The target is uracil-DNA glycosylase from Streptococcus agalactiae serotype III, a repair enzyme that removes uracil from DNA.

Target sequence: MKHSSWHDLIKRELPNHYYNKINTFMDAVYESGIVYPPRDKVFNAIQITPLENVKVVIIGQDPYHGPQQAQGLSFSVPDNLPAPPSLQNILKELAEDIGSRSHHDLTSWAQQGVLLLNACLTVPEHQANGHAGLIWEPFTDAVIKVVNQKETPVVFILWGGYARKKKSLIDNPIHHIIESPHPSPLSAYRGFFGSRPFSRTNHFLEEEGINEIDWLN

Starting binder, a 124-residue nanobody: QVQLVESGGGLVQPGGSLRLSCAASGFTFSKYDMNWVRQPPGKGLEWVSGIDPDGDLIVYADSVEGRFTIIRDNDKKMVYLQMTSLKTEDTAVYYCAKDKNGDDGSDEGDIEHEGQGTQVTVSS

Computed backbone of the complex, before any changes:
Amino acid sequence: MKHSSWHDLIKRELPNHYYNKINTFMDAVYESGIVYPPRDKVFNAIQITPLENVKVVIIGQDPYHGPQQAQGLSFSVPDNLPAPPSLQNILKELAEDIGSRSHHDLTSWAQQGVLLLNACLTVPEHQANGHAGLIWEPFTDAVIKVVNQKETPVVFILWGGYARKKKSLIDNPIHHIIESPHPSPLSAYRGFFGSRPFSRTNHFLEEEGINEIDWLN
Amino acid sequence: QVQLVESGGGLVQPGGSLRLSCAASGFTFSKYDMNWVRQPPGKGLEWVSGIDPDGDLIVYADSVEGRFTIIRDNDKKMVYLQMTSLKTEDTAVYYCAKDKNGDDGSDEGDIEHEGQGTQVTVSS
């Protein structure tokens, strides 16, 4: 993560020596057990999407906790794995909203400026939320604050109550917020389906003169 | 601590029936969406069915709709999966899982399972 467009700006939003605390935490947890994603992919979201390229933010909670699933991008799994339930519903809504996409891997969205950020960046194998509240949230809140400070408009897509709580960090009026229930199996029927977040995002980007996301790519 | 204990699996011929049970403890059961997920041999988790706290919203994966029935009993803190017309592709370890039902329709990003699951094998 050193020497990225993000590094110094995120550091300014953190307590002194917080990167050292993160490194100490990662050293401990990756040495003592099986942790996801692979260590070299923990910061993949901000490495693949430089700050200057960010057009859209999608916030997840923590990584998938099964083998080979998490790759450092919220909701994304490799194409050769089955789509987890929330991703299935994301792709189903996309199909109704714009068109069908067969790829489970969301790297192409990140490459186009979609920041796919989990609030907690690591998880112990088979222990959902096992690292929640320990180290990551001040860091990922700092990422959101840095995006909020941009002088170009960004669309924040907030799915579910956890992500909606981050709204207090998004107070710059240049940005646009799209909210709905979460795409998980039951909550998706409570208003995620039919919310059309993909076309609504592109409508806002077009109005601001920003190149749209090709969500089908 | 959260505990979900699955049971009722077994070996059955195609076309047969099984009823899976899940005993829940360690959380306020009546506040959560409950789900069944399964892991076929050599594959990742697949979502099967879910039921909301009041039993008003019930959803099935397309592959099981019309064949499986999810039932919950909040007094006993139990979830059941009544499976009929079983197919070889239903062979999997089945887990029950909780999902938080938020006040504004929000939930966690992933469905959590805690138990060891129960094996269902459908073969001739």

The target's site combines a hydrophobic patch (P85, P185, L186, Y189), two arginines (R164, R190) and polar loop residues such as Q61, N129 and H182. Numbering is sequential along each chain, with no antibody scheme. All structures and outcomes here are computed, not measured. Each design modifies the baseline, the best binder so far, and every change is to the binder.

Is S106R with D107N a gain, a loss or neutral for binding? S106 grazes target G161 and H182, while D107 hydrogen-bonds to target S187.

Prediction: Neutral, so the baseline stays. The binder shifts and N107 bonds to the backbone of target D62, perhaps offsetting lost bonds to target S187 and S184.

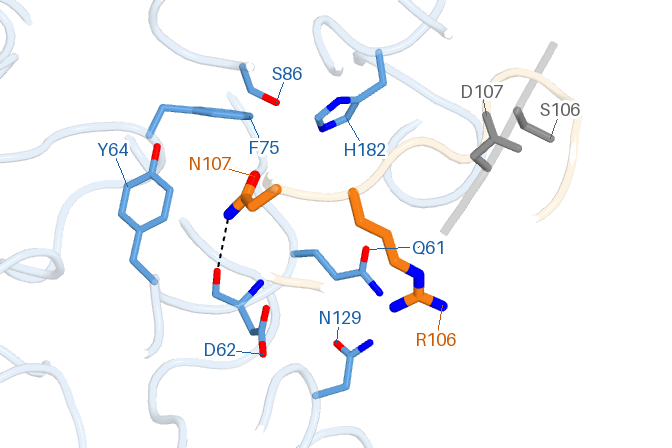
S106R and D107N near target D62 and H182, with old side chains gray, new ones orange and target residues blue. Dashes in these pictures mark polar contacts in a single prediction; only those that persist from model to model count as bonds in the text.

Can I order D33Y with H113S without worrying about losing binding? D33 rests against target L186 and forms a salt bridge with target R190; H113 brushes target H65.

Prediction: No, binding likely drops sharply. No reliable complex emerges. Losing the charge pair is a plausible cause, though neither change is tested alone.

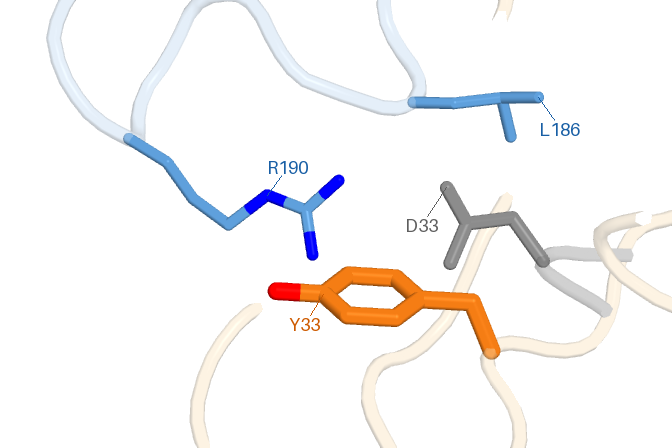
D33Y beside target L186 and R190.

Should I prioritize L57I, E108P and G109V together? L57 lies against target L186 and Y189, while E108 and G109 skim target Q61.

Prediction: Yes, modelled binding rises, and this becomes the baseline. In a shifted pose, I57 also reaches target R190, P108 meets target P85 and P185, and V109 makes only light contact. Fuller coverage of the hydrophobic patch may explain the joint gain.

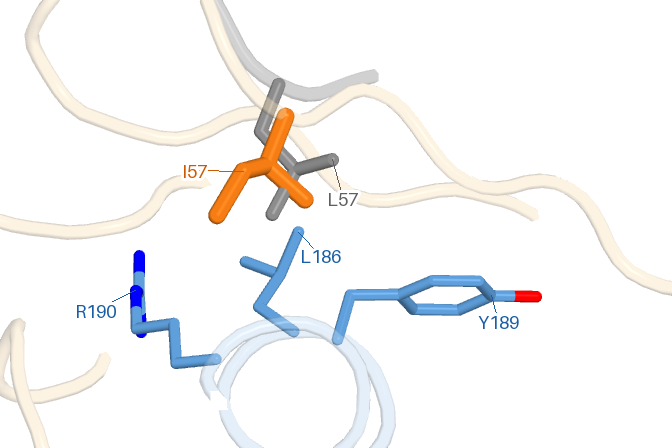
L57I with target L186, Y189 and R190.

Is it true that D103A with D107L would leave binding unaffected? D103 pairs with target R164 and touches target P181; D107 now hydrogen-bonds to target S86.

Prediction: No, binding is expected to drop. A103 only grazes target R190, and L107 target Y162. Neither can supply the old polar interactions, which may explain the loss.

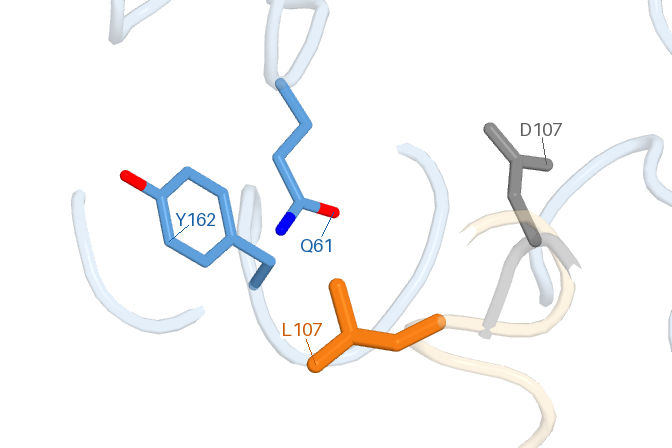
D107L near target Q61 and Y162.

Would D33E, N35M and V59I count as a gain, a loss or neutral? D33 pairs with target R190, N35 brushes target L186, and V59 nestles against target P185, L186 and Y189.

Prediction: A large loss in computed binding, with no dependable pose. All three side chains grow, so they may crowd the area around target L186.

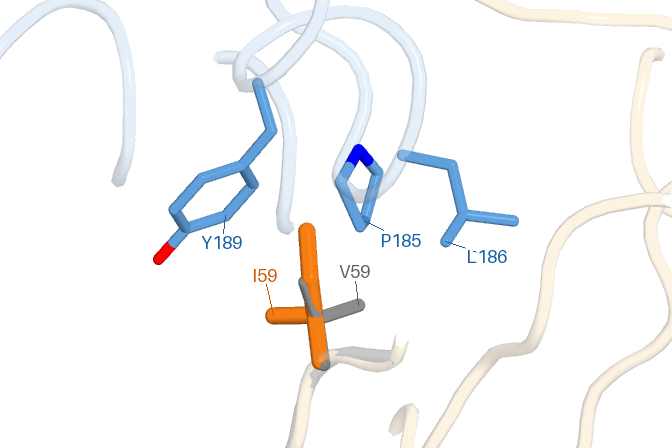
V59I overlaid on the baseline pose by target P185, L186 and Y189.

Can I order I57W with D104F and expect to keep binding? I57 contacts target L186, Y189 and R190; D104 bonds to the backbone of target G161.

Prediction: No, binding likely falls steeply. The binder cannot be placed with confidence, possibly because one or both aromatic rings are too bulky.

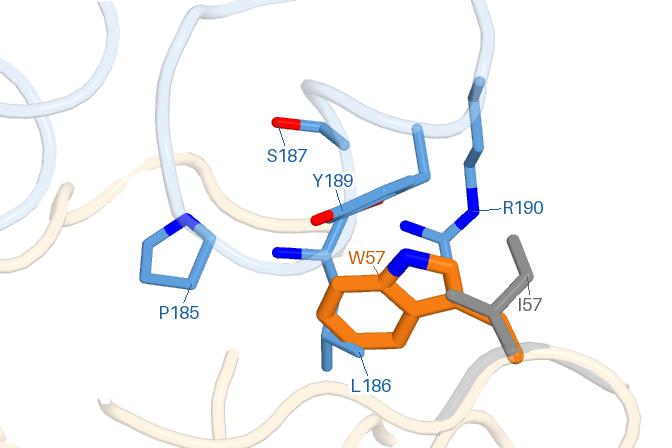
I57W overlaid on the baseline pose by target L186, Y189 and R190.

Does G102W deserve priority? The backbone of G102 hydrogen-bonds to target R190.

Prediction: Not particularly; modelled binding is about the same, and the baseline stays. W102 finds no lasting contact, suggesting that the backbone bond is dispensable.

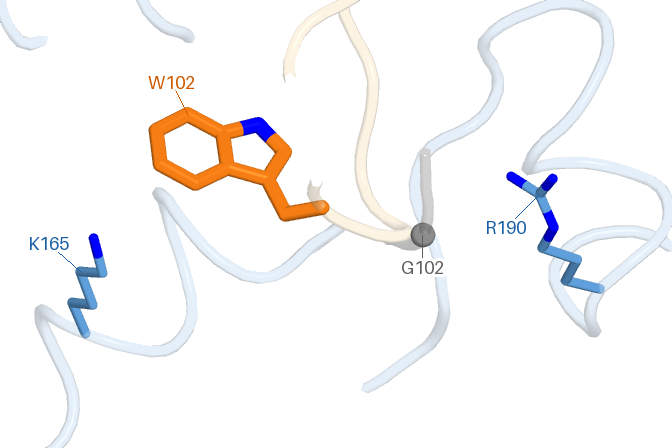
G102W near target K165 and R190.

Would D103E with D104T leave binding unaffected? D103 forms a salt bridge with target R164, and D104 bonds to target G161.

Prediction: Yes, computed binding is essentially unaffected, and neither change is kept. E103 has no stable partner and T104 only skims target Q61 and Y162, so the old contacts appear nonessential.

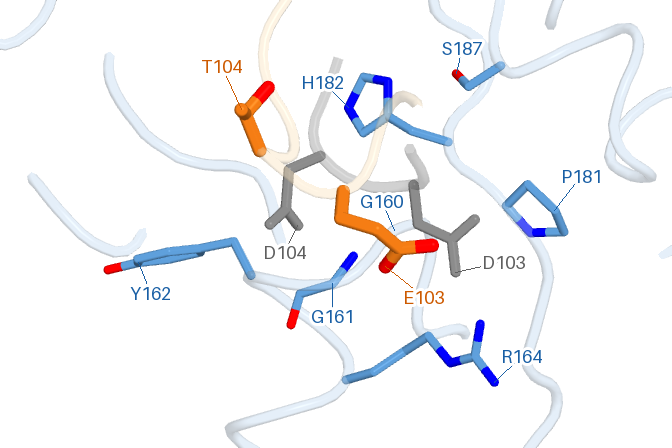
D103E and D104T near target G161, Y162 and R164.

Is G102P a gain, a loss or neutral? It replaces the glycine whose backbone bonds to target R190.

Prediction: A loss in predicted binding. P102 meets target H182 and S187 and makes a backbone bond with target G161, but the binder shifts and I57 leaves target L186 and Y189. Proline's rigidity may redirect the loop at the expense of that packing.

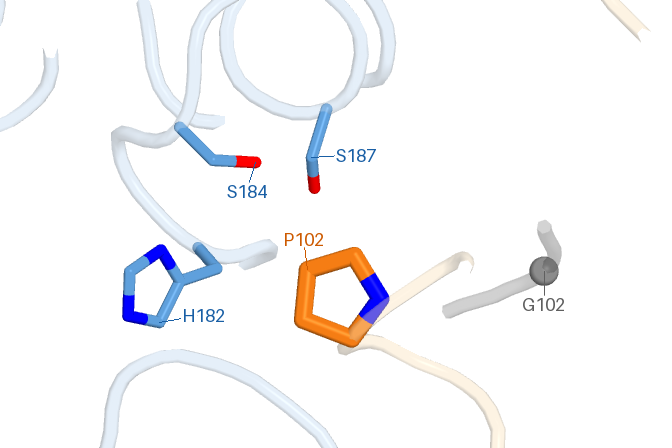
G102P with target H182, S184 and S187.

Can I order D110N without risking binding? D110 lightly touches target H65 and A128.

Prediction: Yes, binding is expected to improve, and D110N joins the baseline. N110 hydrogen-bonds to target D62 and rests on target A128. A neutral amide probably suits that acidic neighbor better than a carboxylate does.

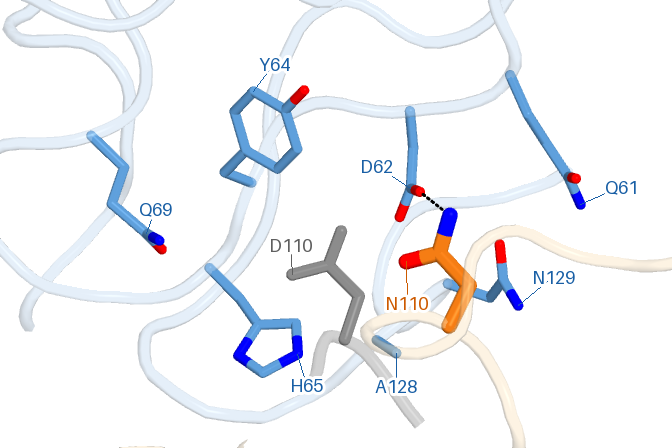
D110N among target D62, H65, A128 and N129.

Should I prioritize G102A with D107P? G102 bonds to target R190, and D107 to target S86.

Prediction: No, modelled binding falls sharply. Both bonds give way to glancing contacts, and binder D103 loses its salt bridge. Proline cannot replace aspartate's side-chain bond, and the two changes may also constrain the loop.

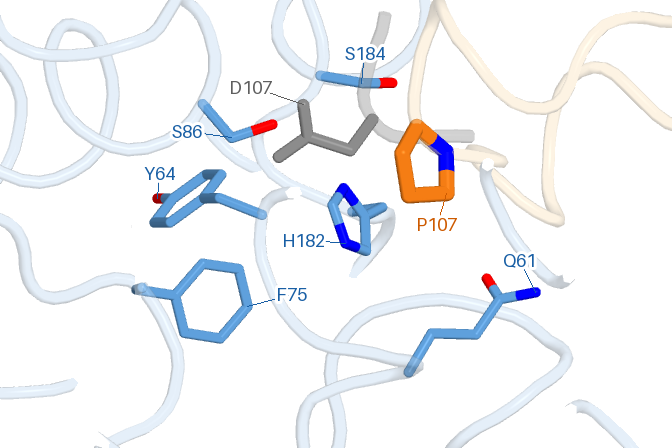
D107P near target S86, H182 and S184.

Is it true that G50L with D103G would make no difference to binding? G50 grazes target L186, while D103 pairs with target R164.

Prediction: No, binding is expected to drop greatly, and no convincing pose forms. Since the salt bridge appeared expendable earlier, crowding by L50 or a floppier loop at G103 seems a likelier cause.

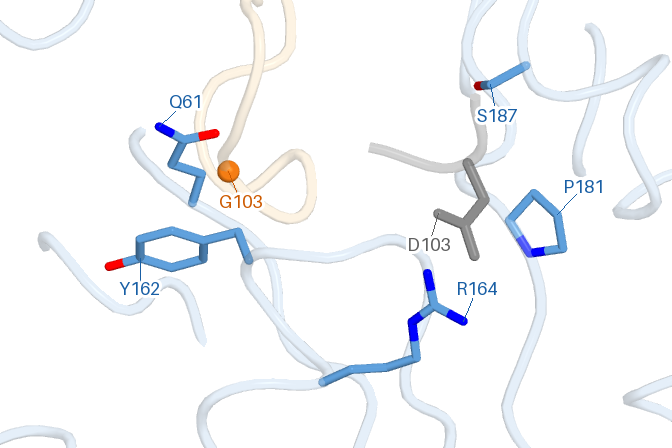
D103G overlaid on the baseline pose by target R164 and P181.

Would you label K100L a gain, a loss or neutral? K100 has no consistent contact with the target.

Prediction: Neutral for computed binding, so the baseline stays. L100 finds no partner either, probably explaining the tolerance.

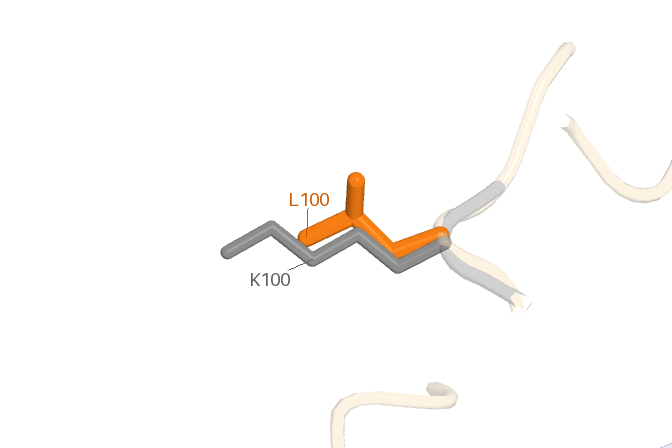
K100L, with no target residue close enough to draw.

Can I order G105L, D107N and P108V together without losing binding? G105 skims target H182, S184 and S187, D107 bonds to target S86, and P108 sits against target P85 and P185.

Prediction: No, binding likely drops. N107 leans on target H182, but L105 and V108 make only faint contact, and binder D103 and D104 lose interactions. Giving up the serine bond and proline packing may both contribute.

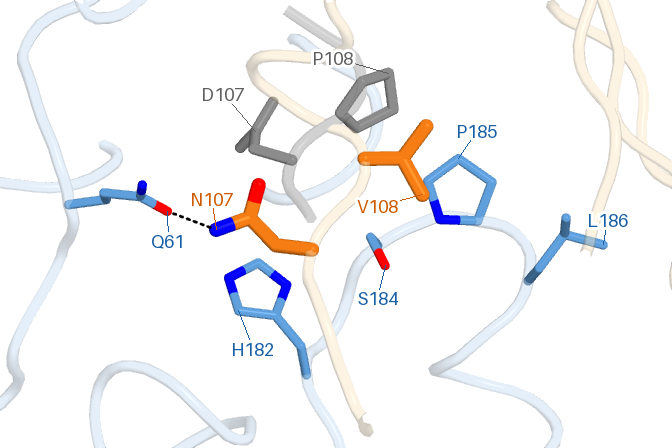
D107N and P108V near target H182, S184 and P185.

Should D52S with D56K be high on my list to make? D52 brushes target L186 and R190; D56 has no regular target partner.

Prediction: Yes, modelled binding rises, and both changes enter the baseline. Their own contacts stay the same and do not explain the gain. Elsewhere, D107 adds contact with target H182 and N110 with target Q61 and N129, while D103 loses its salt bridge.

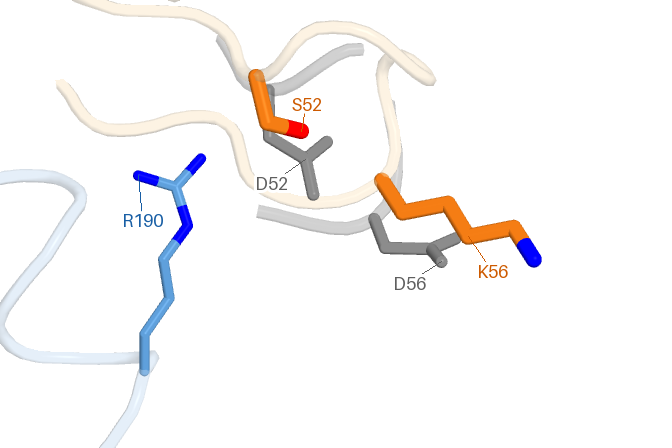
D52S and D56K with target R190.

Would N35S, V59S and G102A leave binding unaffected? V59 lies against target P185, L186 and Y189, while N35 grazes target L186 and G102 target R190.

Prediction: No, computed binding drops steeply. S59 retains only target P185, S35 loses touch, and A102 still grazes target R190. Binder N110 also loses contacts with target Q61 and N129. Reduced hydrophobic packing at position 59 is a plausible contributor.

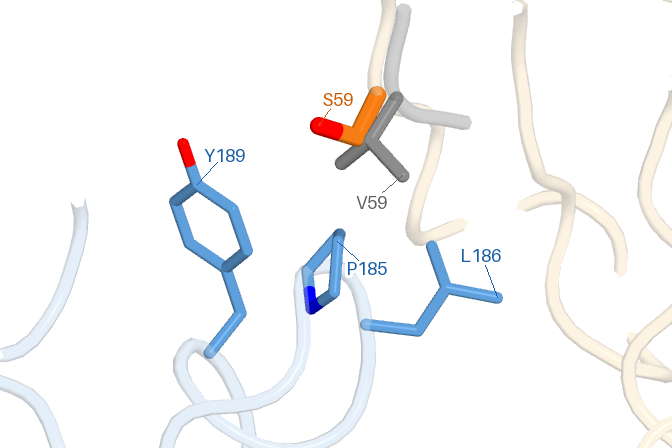
V59S beside target P185, L186 and Y189.

Are S52M, D107L and N110S together a gain, a loss or neutral? S52 skims target L186 and R190, D107 bonds to target S86, and N110 bonds to target N129.

Prediction: A loss in modelled binding. M52 settles against target L186 and R190, but L107 and S110 lose the hydrogen bonds, and the shifted binder's P108 leaves the target prolines. The added packing apparently cannot compensate.

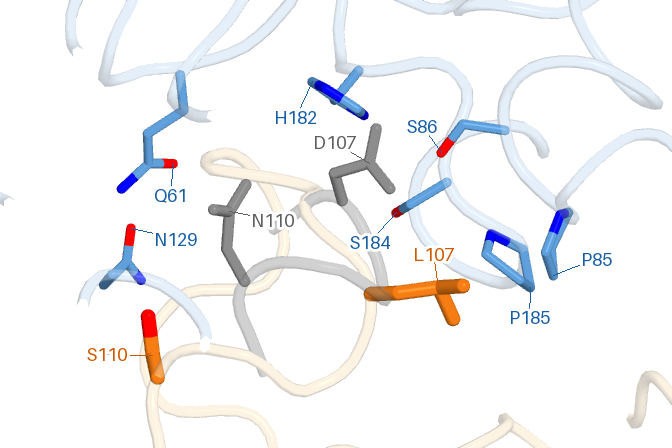
D107L and N110S near target Q61, S86 and N129.

The best design overall carries D52S, D56K, L57I, E108P, G109V and D110N. It has a confidently modelled interface and is predicted to bind far better than the starting nanobody.

Final sequence: QVQLVESGGGLVQPGGSLRLSCAASGFTFSKYDMNWVRQPPGKGLEWVSGISPDGKIIVYADSVEGRFTIIRDNDKKMVYLQMTSLKTEDTAVYYCAKDKNGDDGSDPVNIEHEGQGTQVTVSS

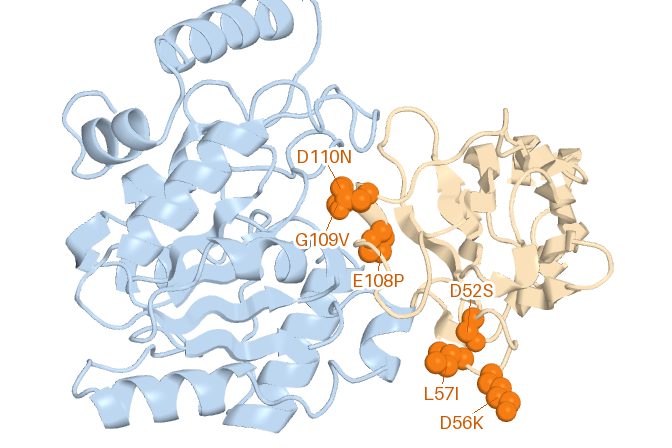
The final complex, with the target pale blue, the binder pale orange and side chains that differ from the start as orange spheres.

What does this target want from a binder? The predictions favor close hydrophobic coverage: binder W47 and P108 on target P85 and P185, and the modest branched side chains of I57 and V59 on target L186 and Y189. Around that patch, they favor aspartate at binder 33 for target R190, aspartate at 107 for target S86, and neutral asparagine at 110 for target Q61 and N129. Of these preferences, only N110 rests on a change made alone.

Binder D104 finishes paired with target R164, although positions 103 and 104 tolerate some polar substitution. The predictions disfavor proline at 102, along with combinations that add bulk at 33, 35, 50, 57 or 59, put serine at 59, or remove the bond between binder D107 and target S86.